# Substitutions in a nanobody against a PepSY domain-containing protein

The target was a PepSY domain-containing protein from Betaproteobacteria, and the sequence used may represent a single domain. Its modelled binding site centred on a helix, with loop and strand residues alongside. The binder was a nanobody (VHH).

Target sequence: MKIATLLAITTLAASSFSMADNYYCATHPKSEWLAGSVAHTKIVAMGYKVKEFKESGNCYKIEGWNKEGQKVDVYFDPKTLDLVKSKLDD

Starting nanobody sequence: QVQLVETGGGLVQPGGSLRLSCTASGFTSSNDFMTWVRQAPGKGLEWLSGILVKTGTTYYVDSVKGRFTISRDNAKNTLYLQMNSLQPDDTAVYFCARISYYDDSFSFYKDYWGQGTQVTVSS

Predicted starting complex, target first:
């Protein structure tokens, strides 16, 4: 069994195929992700106005507005809902 | 047409208990999530607890685990929050919210909020 070879292939494949999505978040099995509805309502409670909520790479991503009313793309860890990255969408 | 109405708030002494109710009407979606959120004076919204309507699965923020219990009476279409061991820092307006999902991919949704009910914990 060549376990090390399989790990190298899966790592490279994830990297090479992420041109449309960004993999900013830690990898979690899907069963450990917060339910989308839990994540959605927690993000609204943080003060975001959500235009779009979706999975993006290994993250939950929103497009919307922050507390200051600025348009943003924000990436959250799907298990912990820690803010991983926030970008102004000028 | 759709409506969420909260009741059960009031004034209570420290260590006391209250049960909040949220009656839902007009909902036709099958994959909804209901939640309790609060806003203390001068603070932002704080997510507390949620329940999946279809499965009854419950979720809690750690700070209220053991003191607060979310439940639902399916026949009455009513969500409850039982709050025990209340302390002054539980003083807030408590909101019921519901996300209705209209597809299995969660891409088409609408969220609804009640008007809130005041809970005041004071000597």
């Amino acid at each position: 069994m060549k376990i090390a070879t399989l790990l190298a292939i899966t790592t490279l494949a994830a990297s090479s195929f992420s041109m449309a999505d960004n993999y900013y978040c830690a990898t979690h099995p899907k069963s450990e992700w917060l339910a989308g509805s839990v994540a959605h309502t927690k993000i609204v409670a943080m003060g975001y106005k959500v235009k779009e909520f979706k999975e993006s790479g290994n993250c939950y991503k929103i497009e919307g507005w922050n507390k200051e009313g600025q348009k943003v793309d924000v990436y959250f860890d799907p298990k912990t809902l820690d803010l991983v990255k926030s970008k102004l969408d000028d | 047409q759709v409506q969420l109405v909260e009741t059960g708030g009031g004034l209570v002494q420290p260590g006391g208990s209250l049960r909040l109710s949220c009656t839902a009407s007009g909902f036709t979606s099958s994959n909804d999530f209901m939640t309790w959120v609060r806003q203390a004076p001068g603070k932002g919204l704080e997510w507390l607890s949620g329940i999946l309507v279809k499965t009854g699965t419950t979720y809690y923020v750690d700070s209220v685990k053991g003191r607060f219990t979310i439940s639902r009476d399916n026949a009455k279409n009513t969500l409850y929050l039982q709050m025990n061991s209340l302390q002054p820092d539980d003083t807030a307006v408590y909101f019921c919210a519901r996300i209705s999902y209209y597809d299995d991919s969660f891409s088409f949704y609408k969220d609804y909020w009640g008007q809130g009910t005041q809970v005041t914990v004071s000597s």

The structures and binding effects described here may be plausible, but all were computed and none measured. Residues are numbered sequentially along each chain, without an antibody numbering scheme.

In the starting model, all the nanobody's complementarity-determining regions (CDRs) met the target. In CDR1, Phe33 lay against target Ser37 and Val38, and Thr35 against target Thr41. Tyr59 of CDR2 covered target Ala35 and Val38. From CDR3, Ile99 touched target His40 and Thr41, Tyr101 touched Ser37, and Tyr109 touched His40. In the framework, Leu45 met target Ala45, while Trp47 rested on target Val38, Thr41 and Lys42 and hydrogen-bonded to Thr41.

Each variant was made from the best design so far, called the baseline, and compared with it. All substitutions were in the nanobody.

1. Tyr109→Phe, in CDR3, scored far above the starting design. Tyrosine had contacted only target His40, whereas phenylalanine also reached Val50 and Lys51. Removing the hydroxyl probably let the ring settle against these residues without burying a polar group. This variant became the baseline.

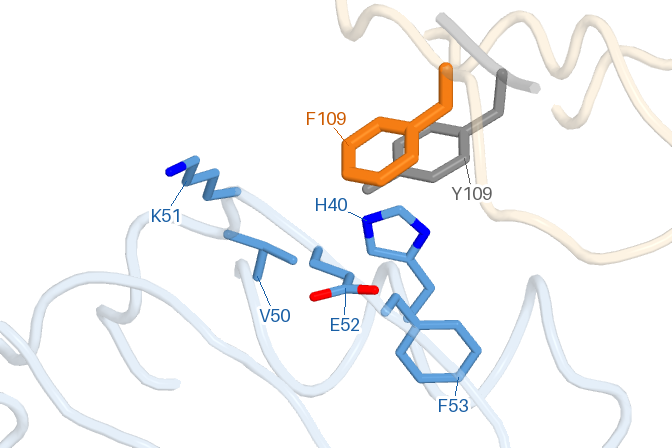
Tyr109→Phe, with the old side chain in gray, the new one in orange, and target His40, Val50, Lys51, Glu52 and Phe53 in blue. Dashes in these pictures mark polar contacts in a single prediction; the text goes by what most predictions agree on, which may be fewer bonds.

2. With Tyr101→His, also in CDR3, predicted affinity fell sharply. In the baseline, the tyrosine lay against target Ser37 and His40 and hydrogen-bonded to His40. The variant could not be placed reliably on the target. Histidine is aromatic too, but its smaller ring may have lacked the reach to preserve those interactions.

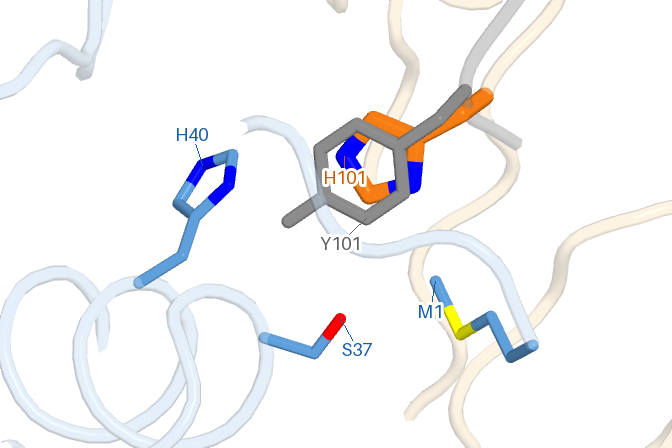
Tyr101→His beside target Met1, Ser37 and His40.

3. The CDR2 substitution Tyr59→Val was strongly disfavored by the calculation. Tyrosine had covered target Ala35 and Val38, and with valine no dependable binding arrangement emerged. Valine matches the nonpolar character of that patch, so its short, branched shape was the likelier problem.

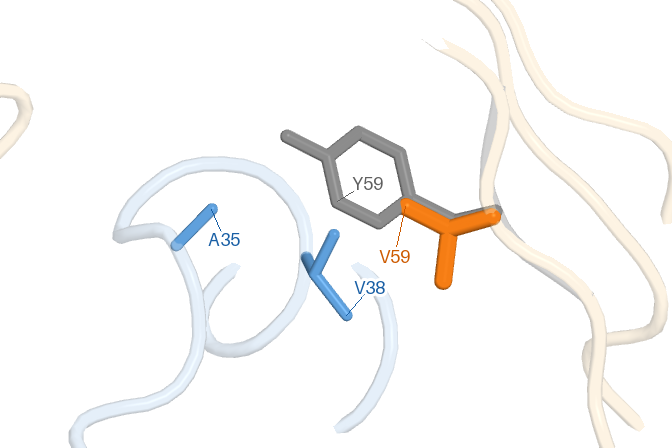
Tyr59→Val laid onto the baseline pose, with target Ala35 and Val38.

4. Combining Phe33→Asn in CDR1 with Tyr101→Gly and Phe109→Ile in CDR3 had a large negative predicted effect. Phe33 had contacted target Ser37, Val38 and Thr41, while the two CDR3 rings had both met target His40. With all these rings gone, the model of the complex was uncertain, and the loss could not be assigned to any one substitution.

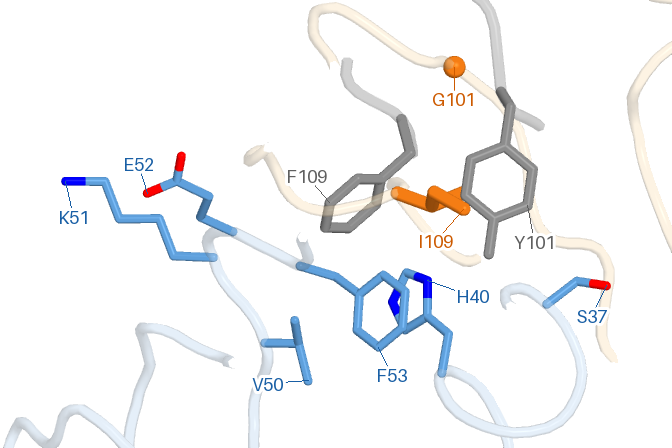
Phe109→Ile and Tyr101→Gly laid onto the baseline pose, near target Ser37, His40, Val50, Lys51, Glu52 and Phe53.

5. Tyr59→Arg, in CDR2, was predicted to be highly deleterious. No trustworthy pose remained to show what became of the contacts with target Ala35 and Val38. Arginine has ample length, but a flexible, charged side chain was presumably a poor replacement for a ring on this nonpolar surface.

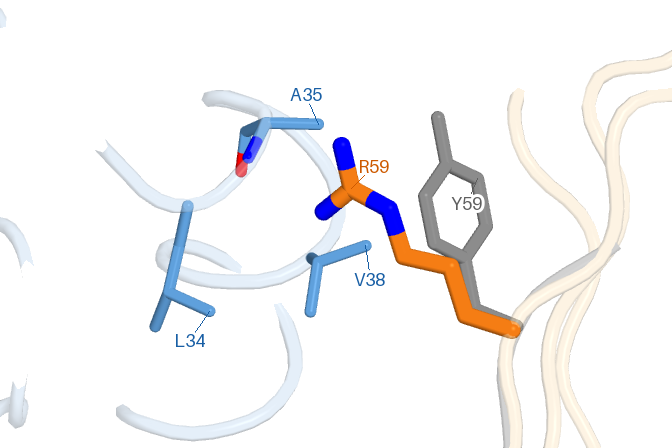
Tyr59→Arg laid onto the baseline pose, with target Leu34, Ala35 and Val38.

6. When Leu52→Asp and Thr55→Ser in CDR2 were joined by Phe108→Asn in CDR3, predicted affinity rose. Leu52 had only grazed target Ser37, the other two old residues had made no persistent target contact, and none of the replacements made any. The contacts therefore did not explain the gain, and no single substitution could be credited. All three were carried into the new baseline.

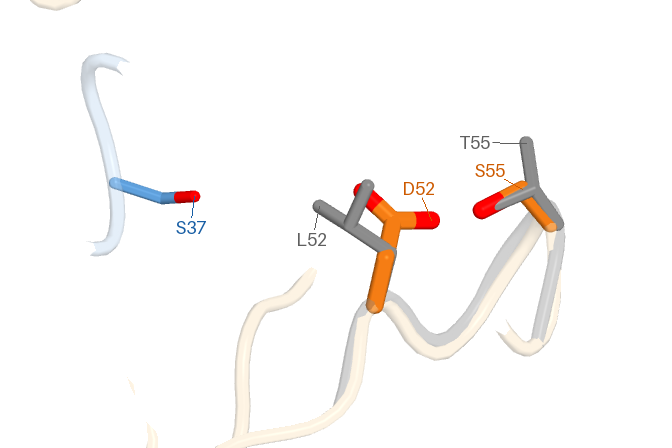
Leu52→Asp and Thr55→Ser, shown with target Ser37.

7. The CDR1 variant Phe33→Ser scored far below this baseline. Phenylalanine had spanned target Ser37, Val38 and Thr41, across a turn of the helix, but serine reached only Ser37. Nanobody Phe109 also lost its contact with target Lys51, suggesting that removing the ring disturbed packing beyond its own position.

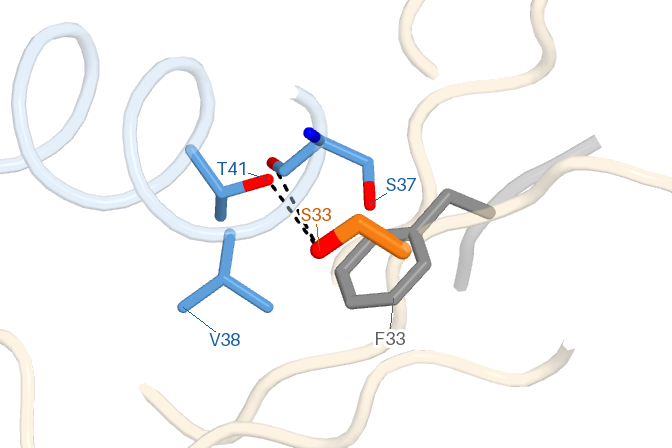
Phe33→Ser with target Ser37, Val38 and Thr41.

8. For Tyr59→Gly, in CDR2, the predicted effect was strongly negative. Glycine left no side chain to cover target Ala35 and Val38, and the nanobody's placement became uncertain. Added backbone flexibility may have compounded the loss of packing.

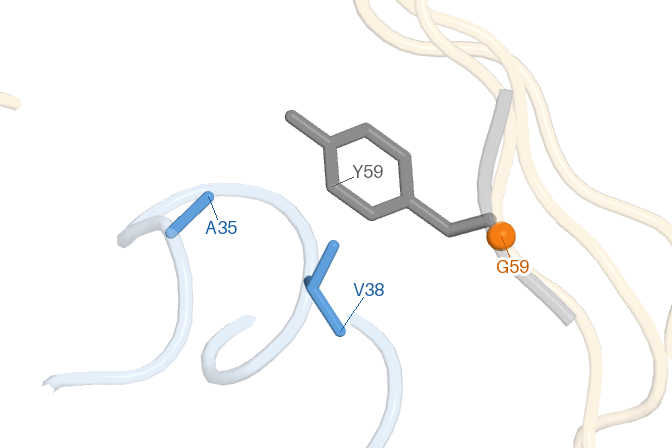
Tyr59→Gly beside target Ala35 and Val38.

9. Tyr101→Leu, in CDR3, was disfavored by the calculation. Leucine merely brushed target Ser37 and kept neither the packing nor the hydrogen bond with His40. Elsewhere, nanobody Phe106 lost contact with target Gly36. A leucine side chain has no flat face and cannot hydrogen-bond, and either difference could have mattered.

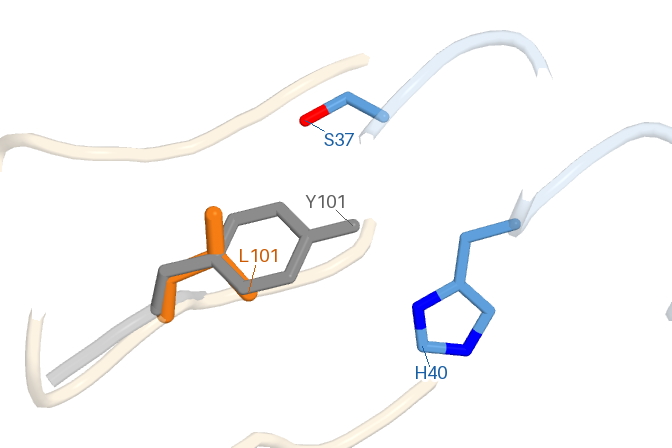
Tyr101→Leu with target Ser37 and His40.

10. Phe33→Thr, in CDR1, made predicted affinity fall steeply. Threonine touched target Ser37 and formed a hydrogen bond to it, but gave up Val38 and Thr41. Nanobody Trp47 also lost its hydrogen bond to target Thr41, Tyr101 its packing against target His40, and Phe109 its contact with target Val50. The new hydrogen bond apparently could not offset such widespread loosening.

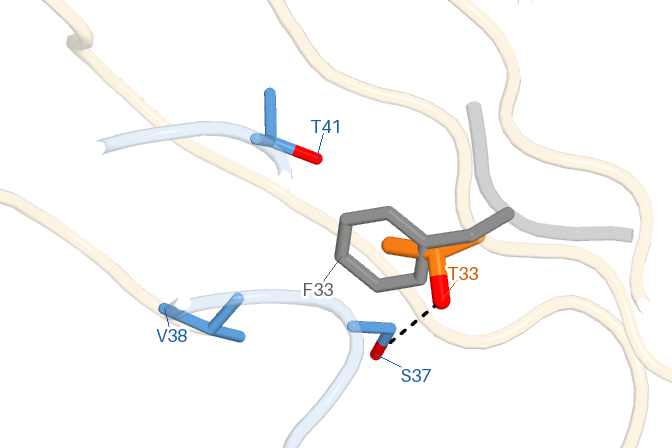
Phe33→Thr beside target Ser37, Val38 and Thr41.

11. Tyr59→Gln, in CDR2, scored far below the baseline. Glutamine stayed against target Val38 but no longer met Ala35. Together with the valine, arginine and glycine variants, this suggested that the patch was best covered by a broad, rigid ring.

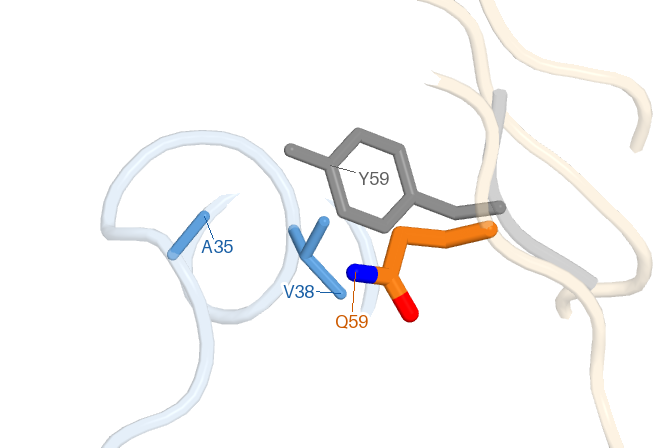
Tyr59→Gln with target Ala35 and Val38.

12. The CDR3 substitution Asp111→Met was predicted to be beneficial. Aspartate had made no lasting contact with the target, whereas methionine reached Val44 on the target helix. Its longer, nonpolar side chain probably suited the valine and extended the hydrophobic interface. This variant became the baseline.

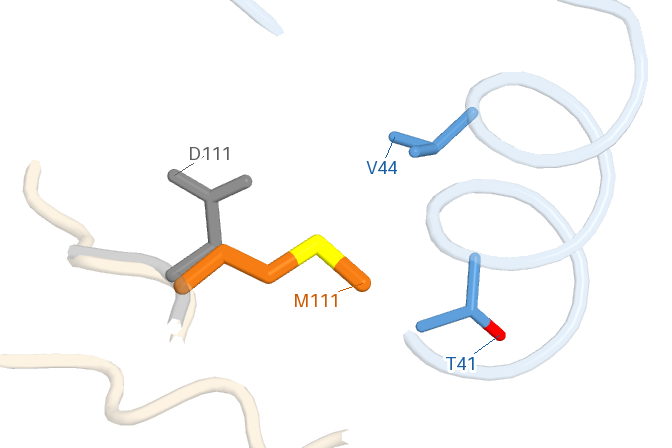
Asp111→Met near target Thr41 and Val44.

13. Phe33→Asn, this time alone, was heavily disfavored by the calculation. Asparagine kept the CDR1 contact with target Ser37 but lost those with Val38 and Thr41. Nanobody Asp52 gained a hydrogen bond to target Ser37, and Ile99 gained contact with target Thr41, yet these additions evidently did not make up for the ring.

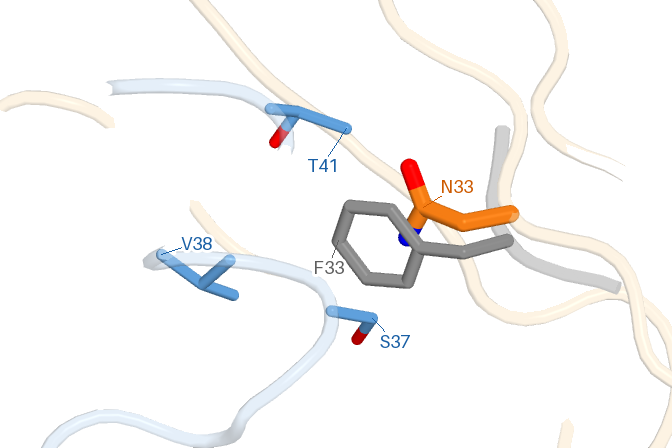
Phe33→Asn with target Ser37, Val38 and Thr41.

14. Phe106→Arg, in CDR3, was predicted to be roughly neutral. Arginine lay against target Gly36 and Phe53, just as phenylalanine had. Its aliphatic stem and flat guanidinium group may have supplied a comparable packing surface despite the charge. The baseline kept Phe106.

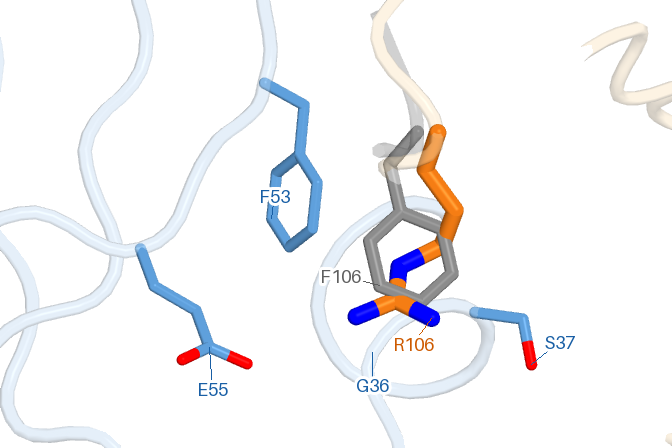
Phe106→Arg among target Gly36, Ser37, Phe53 and Glu55.

15. With Phe33→Gln in CDR1, the predicted effect was large and negative. Glutamine contacted and hydrogen-bonded to target Ser37 but did not replace the ring's packing against Val38 and Thr41. Serine, threonine and asparagine had lost the same contacts, which pointed to that packing as the likely contribution of Phe33.

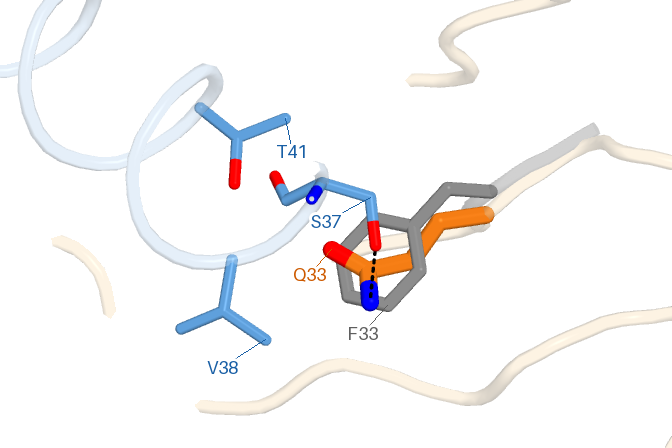
Phe33→Gln beside target Ser37, Val38 and Thr41.

16. A variant carrying Phe33→Thr in CDR1 with Ile99→His and Phe109→Ser in CDR3 scored far below the baseline. Phe33 had covered target Ser37, Val38 and Thr41, Ile99 had touched target His40, and Phe109 had bridged target His40, Val50 and Lys51. With polar residues at all these positions, no credible complex was obtained. Phe33→Thr had been strongly disfavored on its own, so the roles of the other substitutions remained unresolved.

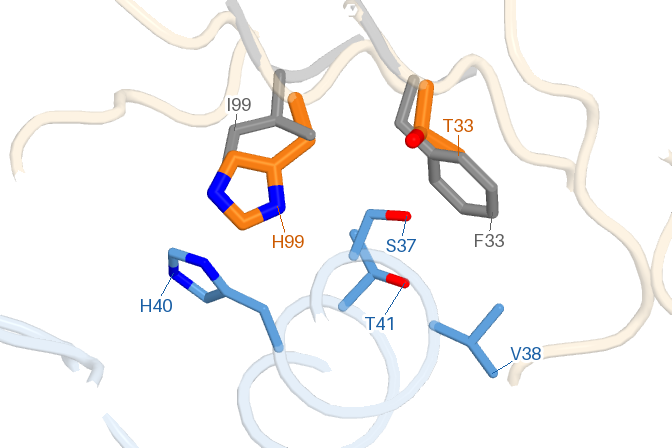
Ile99→His and Phe33→Thr laid onto the baseline pose, with target Ser37, Val38, His40 and Thr41.

The best design overall was variant 12, which carried Leu52→Asp, Thr55→Ser, Phe108→Asn, Tyr109→Phe and Asp111→Met. It scored far above the starting nanobody, and its interface was predicted with confidence.

Final nanobody sequence: QVQLVETGGGLVQPGGSLRLSCTASGFTSSNDFMTWVRQAPGKGLEWLSGIDVKSGTTYYVDSVKGRFTISRDNAKNTLYLQMNSLQPDDTAVYFCARISYYDDSFSNFKMYWGQGTQVTVSS

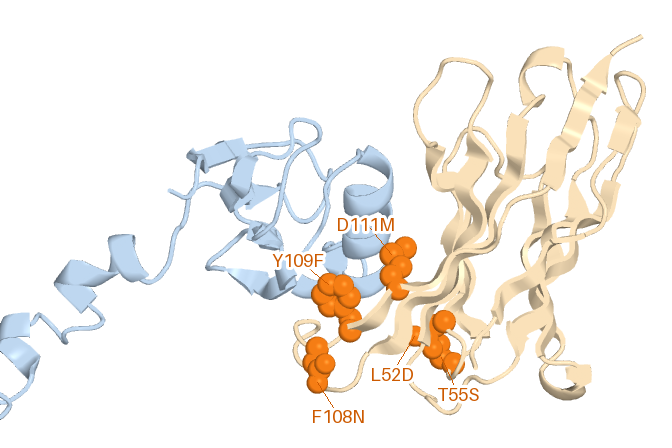
The whole final complex, with the target in pale blue, the nanobody in pale orange, and side chains that differ from the start as orange spheres.

Against this target, the predictions favored a binder that laid aromatic rings along the helix and its margins. They preferred nanobody Phe33 across target Ser37, Val38 and Thr41, Tyr59 over target Ala35 and Val38, and Tyr101 against target Ser37 and His40, with a hydrogen bond to the histidine. At nanobody position 109 they favored a ring without a hydroxyl, reaching target Val50 and Lys51, and at position 111 a nonpolar side chain long enough to meet target Val44.

Nanobody position 106 accepted either phenylalanine or arginine, while Asp52, Ser55 and Asn108 were favored as a group. The binder's Thr35, Leu45, Trp47 and Ile99 also lined the modelled interface, but their individual importance was not tested. The predictions argued against small or polar replacements for Phe33, even those adding a hydrogen bond, against nonaromatic residues at position 59, and against histidine or leucine in place of Tyr101.